# Designing an antibody against an LVIVD repeat protein

The target is an LVIVD repeat-containing protein from Bacteroidota.

Target sequence: MVDGQYAYVTLRTGTMCANGQNLLEVIDISSIENPYLVKSYPMFNPHGLGVDGNLLFICDGAAGLKIYDKTDPMAIITNQIAHYPDFDTYDVIPLNGVLMLVGPGGIYQYDYSDPSNIVQISHIPIIEE

Starting antibody Fv, numbered sequentially along each chain: VH: QVQLVQSGAEVKKPGASVKVSCKASGYMIEELAIHWVRQAPGQGLEYMGWIYPLNGQTNYAQKFQGRVTMTRDTSISTVYMEVRRLRSDDTAVYYCATRDDKGFVWGQGTLVTVSS VL: DIVMTQSPSSLSASVGDRVTITCRASQNIGSNLHWYQHEPGKAPKLLIYAASNLEGGVTSRFSGSGSGTDFTLTISTLQPEDFATYYCLQRNQQPYTFGGGTKVDIK

Backbone model:
Amino acid sequence: MVDGQYAYVTLRTGTMCANGQNLLEVIDISSIENPYLVKSYPMFNPHGLGVDGNLLFICDGAAGLKIYDKTDPMAIITNQIAHYPDFDTYDVIPLNGVLMLVGPGGIYQYDYSDPSNIVQISHIPIIEE
Amino acid sequence: QVQLVQSGAEVKKPGASVKVSCKASGYMIEELAIHWVRQAPGQGLEYMGWIYPLNGQTNYAQKFQGRVTMTRDTSISTVYMEVRRLRSDDTAVYYCATRDDKGFVWGQGTLVTVSS
Amino acid sequence: DIVMTQSPSSLSASVGDRVTITCRASQNIGSNLHWYQHEPGKAPKLLIYAASNLEGGVTSRFSGSGSGTDFTLTISTLQPEDFATYYCLQRNQQPYTFGGGTKVDIK
């Protein structure tokens, strides 16, 4: 996920690109020809991530949904805004105050105007045909 | 590999309290919620709620609100579940569990017997 | 709370029989329904996760189907080791809830 001069990438063990670690990596892309790793953060089992302004949303597998303030890319983990450990979702899309989470139960929508206390708006189940 | 080891069996009288421990290994306990489930003799499985050890946040099923308290001691990778004002129908095997990407990883269970 | 209605509550069957167990959720839970096998004195064992996915190391005699509110666990050819109690579990929302269980006994 790209946001300004930084790219945010999750790495998970068991993928073809995994190095045996579960990580959030922050990459400086201010020079497109010369990207470089700024910082790696340990994660539990990270899947999808989303960005809105200074907010970083990560579906961290069985650890649930984590929300960070990413204003300082060197202090992301220490600036955790919220953690929802009972969420069972693997993808996340924040858009205009509505957070879309995808999991085995379908699509859930949350109001994230207060990211420390997100409120469910809807549940759209997966329809098998 | 995540493992959960629970405290041993307990025998209590009605009106007493019981506190069951659940020690985690194979991951940092703070990363995952610990869930509690019980089964009374001849009954089905009954979900009790969860604790998130990092900050002590809890979520209790309504049936257990007011009688059950979950706490943690992250320095020893342990959570606790306490049932107060025990009744004979609290006799059950109590399980702690944590989730992986598929299902629960369970502790071995703790039998609590409430008898007069 | 989401009520999980499991049927039958018990059944008797012979080795080799096809066994079908159903769960109905009181509201739509997508595919966030999981099946467990439970024997007294042991922890529950995961069989099927997310309605239809077979857990590793579980025999292919077990299968799951359904979505929304109606779910089915099928044992294609019952074996002696399959005599146990079976539970569905929804993890769509708190509190998580189990079905009432289906005890499978030898005929």

All structures and effects described here are a model's predictions, unverified by experiment.

## The loops around the target's Pro85 and Pro104

The first round pairs VL S31E with VL Y96R. VL Ser31 makes a backbone-to-backbone hydrogen bond with the target's Pro104, and VL Tyr96 bonds to the backbone of its Asp86. The model says the pair weakens the interface, and it finds no reliable pose. A glutamate near the target's Glu128 could be repelled, though either mutation may be responsible.

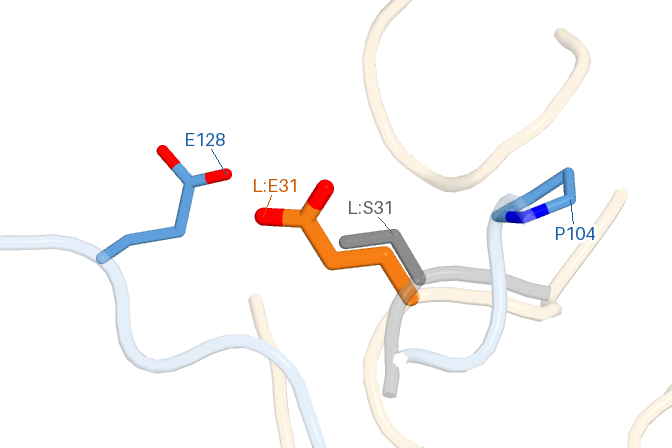
VL S31E overlaid on the earlier pose near Pro104 and Glu128, with the old side chain gray, the new one orange and target residues blue. Here and below, any dashes link polar atoms that lie close in one sampled model; only those that persist from model to model count as bonds in the text.

Next comes VH A33P, at an alanine that only grazes the target's Pro85. Predicted binding is about the same, so alanine stays. The proline packs against Pro85, but VH Arg99 loses hydrogen bonds to the target backbone at Gly61 and Phe87, which may cancel the gain.

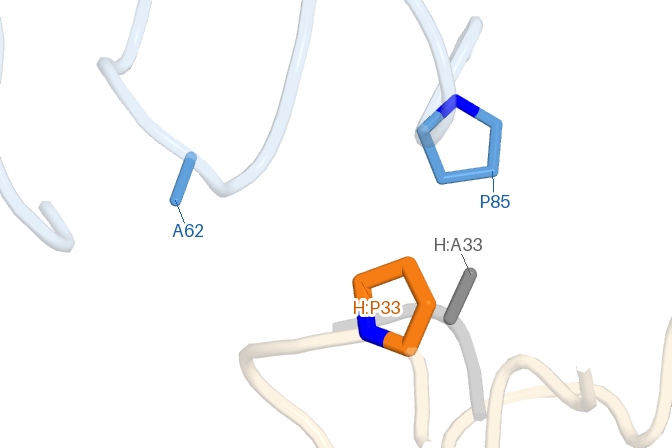
VH A33P with the target's Ala62 and Pro85.

VH Y52F and VH D101A are tried together. VH Tyr52 rests on the target's His83 and Pro85 and hydrogen-bonds to His83, while VH Asp101 bonds to its Asn45 and Ala62 backbone. Our calculations indicate that the pair disfavors complex formation, leaving the pose uncertain. Both mutations remove hydrogen-bonding groups, and their costs cannot be separated.

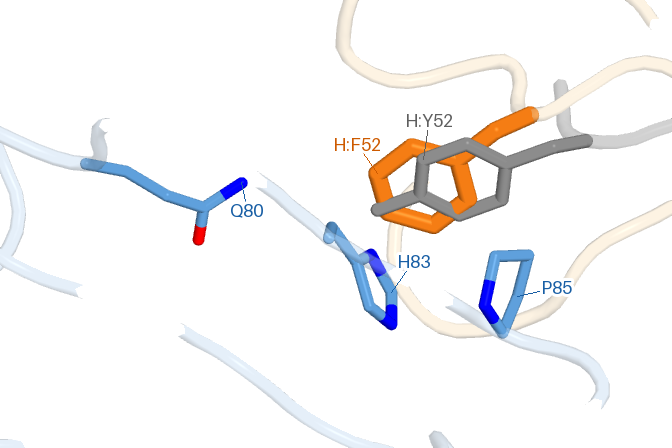
VH Y52F with the target's Gln80, His83 and Pro85.

VH R99T replaces an arginine that forms a salt bridge with the target's Asp88, packs against Ala62 and Asp88, and bonds to the backbone of Gly61, Ala62 and Phe87. Predicted affinity turns out lower, with no dependable pose. Threonine is short and neutral, so it probably cannot stand in for that long, charged side chain.

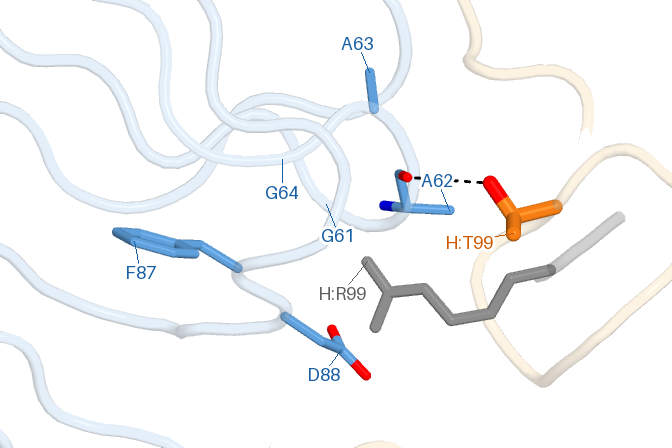
VH R99T with the target's Gly61, Ala62, Phe87 and Asp88.

VL S31G removes the side chain from the serine whose backbone bonds to the target's Pro104. Relative to the best design so far, still the starting antibody, it strengthens the predicted association and is carried forward. The backbone bond survives, and VL Asn92 gains a hydrogen bond to the target's His123. Glycine's flexibility may let the loop settle more comfortably.

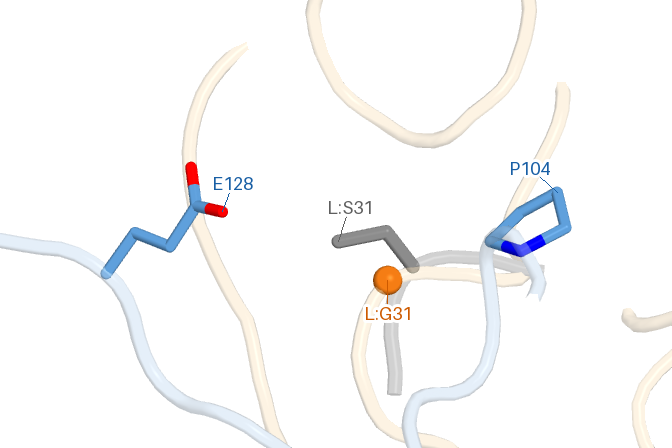
VL S31G with the target's Pro104 and Glu128.

## The Phe44 patch and the target's aspartates

The next round combines VH L32M and VL N32S. VH Leu32 sits against the target's Phe44, Ala62 and Ala63, while VL Asn32 packs on its Pro104 and bonds to it through the backbone. The model says the pair greatly weakens the interface, and it cannot place the antibody with confidence. Methionine may fit the nonpolar patch less snugly than branched leucine, or serine may be too small to cover Pro104.

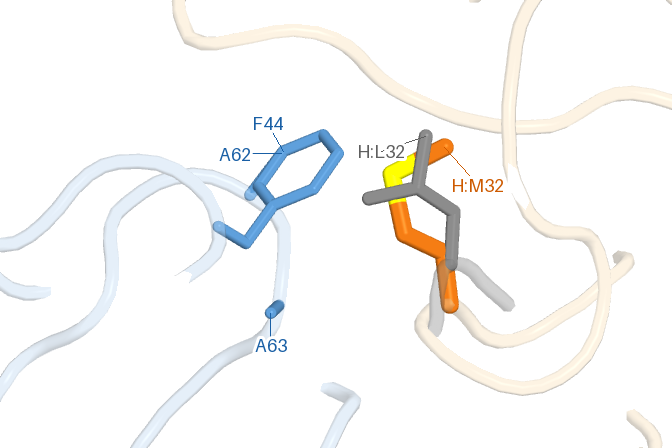
VH L32M with the target's Phe44, Ala62 and Ala63.

VH E31D comes with VL N92R. In the current design, VH Glu31 only brushes the target's Phe44, Ala63 and His83, whereas VL Asn92 hydrogen-bonds to its Tyr108 and His123. The pair makes predicted binding much weaker, and no convincing pose emerges. Arginine may be too long for asparagine's site, although shortening the glutamate could also matter.

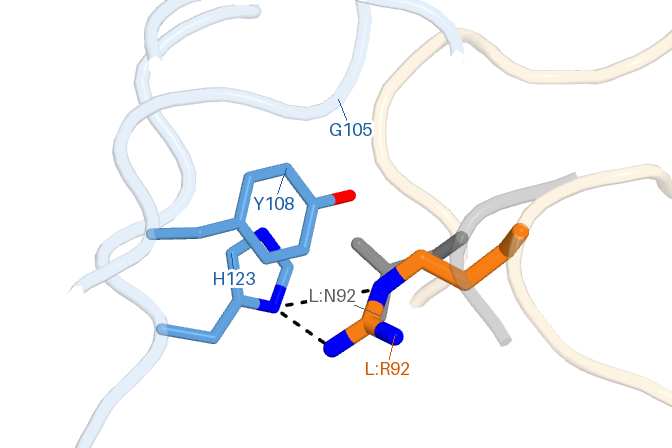
VL N92R with the target's Gly105, Tyr108 and His123.

VL R91E reverses the charge of another arginine that forms a salt bridge with the target's Asp88. Our calculations indicate that this strongly disfavors complex formation, with no trustworthy pose. The likely cause is that an attraction becomes a repulsion between two carboxylates.

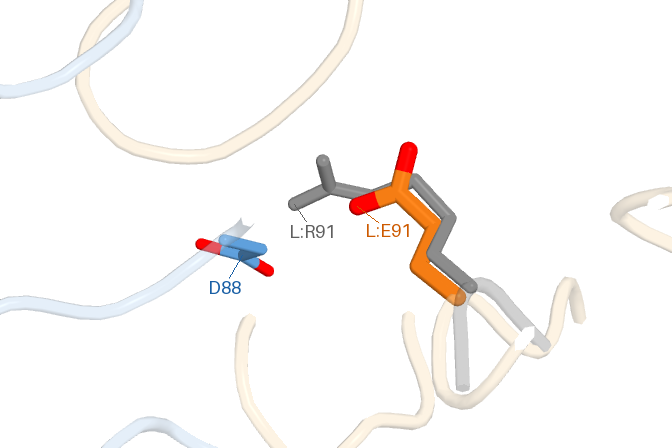
VL R91E overlaid on the earlier pose beside the target's Asp88.

VH W50Y changes a tryptophan that lies against the target's Pro85 and Asp86 and hydrogen-bonds to Asp86. Predicted affinity comes out lower, and the binding position is unresolved. Tyrosine is also aromatic, but its smaller ring and differently placed donor probably cannot supply both the packing and the bond.

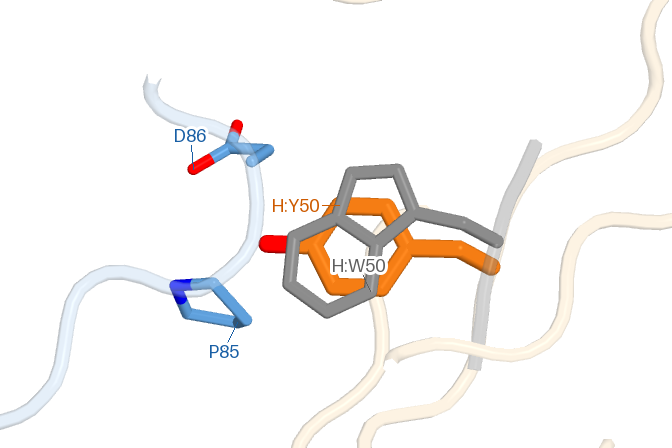
VH W50Y with the target's Pro85 and Asp86.

## The light chain along His123 and Pro125

VL G31L is paired with VL N92D. The glycine holds the backbone bond to the target's Pro104, and the asparagine bonds to its Tyr108 and His123. Relative to the best design so far, the pair weakens the predicted association. Yet the new residues keep all those bonds, VL Leu31 adds packing on the target's Glu128, and VH Arg99 gains a bond to the Ala62 backbone. VL Asn32 does lose its backbone bond to Pro104, but the contacts do not clearly explain the decline.

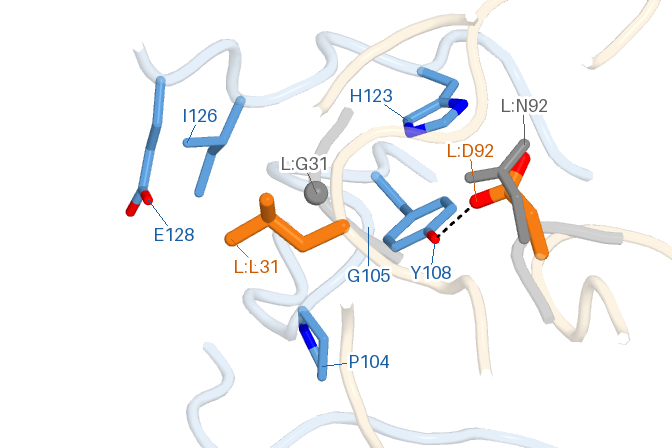
VL G31L and VL N92D with the target's Pro104, Tyr108, His123 and Glu128.

VL N28Y and VL N92W introduce two aromatic rings. VL Asn28 packs against the target's Pro125, and VL Asn92 has its bonds to Tyr108 and His123. The model says the pair severely weakens the interface and offers no firm pose. Crowding at either site is plausible. VL Asn92 has now been replaced in three losing designs, though never alone.

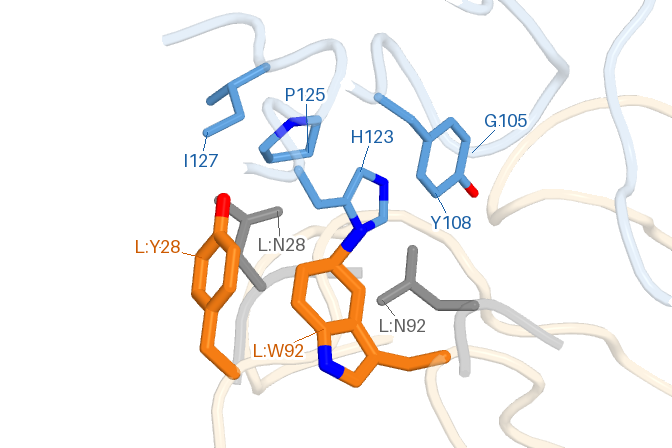
VL N28Y and VL N92W with the target's Tyr108, His123, Pro125 and Ile127.

## The heavy chain over His83 and Pro85

The following round makes VH Y52L and VH N55D. VH Tyr52 packs on the target's His83 and Pro85 and bonds to His83, while VH Asn55 has no lasting target contact. The pair makes predicted binding much stronger, and both mutations are kept.

VH Leu52 retains the packing without the hydrogen bond, and VH Asp55 still makes no steady contact. VH Ala33 now packs on Pro85 and VH Gln57 bonds to the His83 backbone, although VL Asn32 loses its backbone bond to Pro104. The smaller leucine may let its neighbors approach the target, but the aspartate could contribute indirectly.

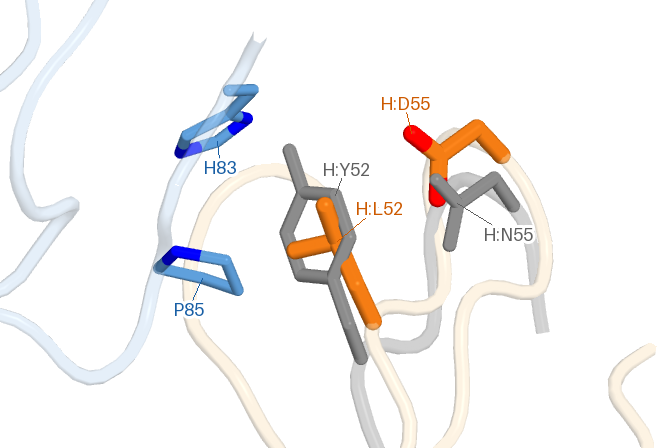
VH Y52L and VH N55D with the target's His83 and Pro85.

VH A33P returns on this new background, where the alanine already packs against the target's Pro85. Our calculations indicate that it is roughly neutral toward complex formation, and it is not adopted. Proline makes the same contact, so its extra carbons seem to add little.

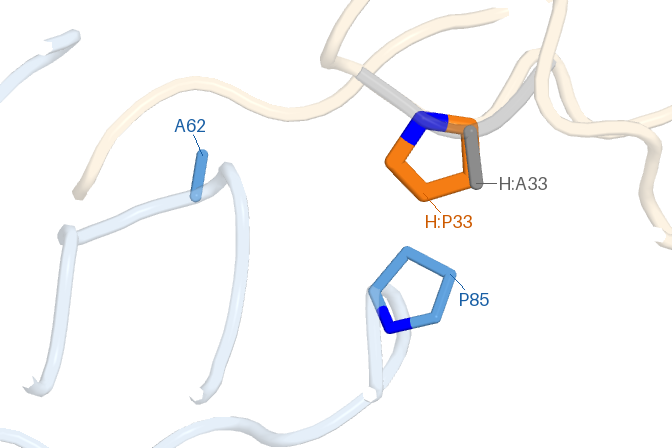
VH A33P in the updated design, with the target's Ala62 and Pro85.

## The edges of the interface

VH D101S is combined with VL G30M. VH Asp101 hydrogen-bonds to the target's Asn45, and VL Gly30 lightly touches its Pro104, Gly105 and Pro125. Predicted affinity turns out far lower.

The pose shifts, with VL Met30 packing along the target from Gln120 to His123 and VH Ser101 only skimming Asn45 and Ala62. VH Trp50 loses its bond to Asp86, VH Arg99 its packing on Ala62, and VL Asn28 its packing on Pro125. The methionine may push the antibody out of register, the serine may loosen an anchor, or both.

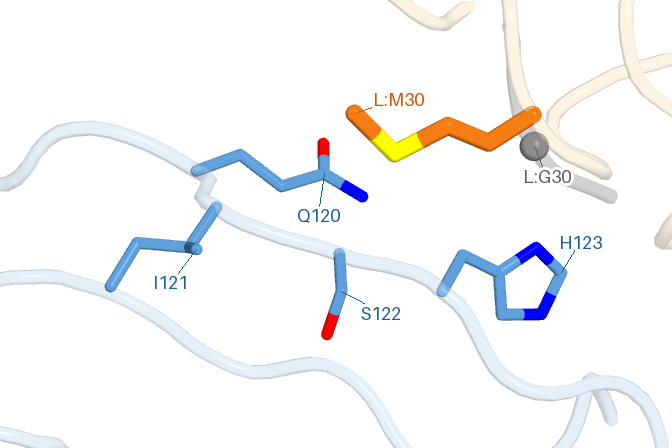
VL G30M with the target's Gln120 to His123, showing the old binder overlaid on the new pose.

VH L54S alters a leucine with no stable target contact. Relative to the best design so far, it strengthens the predicted association and is kept. The serine makes only glancing contact with the target's His83, and VH Glu31 no longer sits close to the like-charged Asp60 of the target. Relief of that repulsion may help, as may replacing an idle hydrophobic side chain with a polar one.

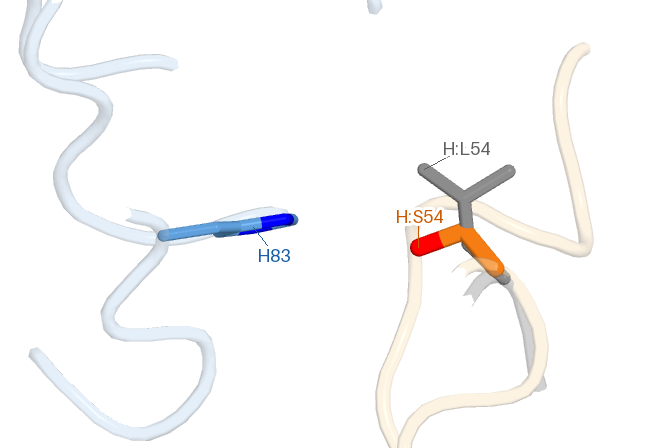
VH L54S with the target's His83.

## What this target wants

The best design overall carries VH Y52L, L54S and N55D together with VL S31G. It has a confidently modelled interface and is predicted to bind far better than the starting antibody.

Its sequence: VH: QVQLVQSGAEVKKPGASVKVSCKASGYMIEELAIHWVRQAPGQGLEYMGWILPSDGQTNYAQKFQGRVTMTRDTSISTVYMEVRRLRSDDTAVYYCATRDDKGFVWGQGTLVTVSS VL: DIVMTQSPSSLSASVGDRVTITCRASQNIGGNLHWYQHEPGKAPKLLIYAASNLEGGVTSRFSGSGSGTDFTLTISTLQPEDFATYYCLQRNQQPYTFGGGTKVDIK

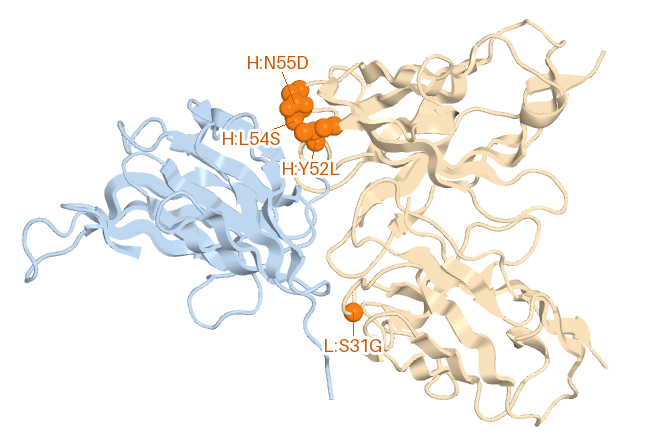
The final complex, with the target pale blue, the antibody pale orange and the changed side chains as orange spheres.

The predictions favor arginines at VH 99 and VL 91, both paired with the target's Asp88. Around its Pro85, they favor tryptophan at VH 50, alanine or proline at VH 33, and leucine at VH 52, tested alongside aspartate at VH 55. Nearby, serine does better than leucine at VH 54. At VL 31, where the backbone makes the bond to Pro104, glycine fares best.

Other preferences are less certain, because these residues were changed only in pairs or not at all. VH Tyr27, Met28 and Leu32 provide nonpolar cover for the target's Phe44, and VH Glu31 pairs with its Lys66. Hydrogen bonds link VH Asp101 to Asn45, VL Asn32 to Asp88, VL Asn92 to Tyr108, and VL Gln94 and Tyr96 to Asp86.

The predictions argue against putting negative charge opposite the target's Asp88 or shrinking VH Arg99 or Trp50. More tentatively, they discourage bulky side chains at VL 28, 30, 31 and 92, where even added contacts came with weaker modelled binding.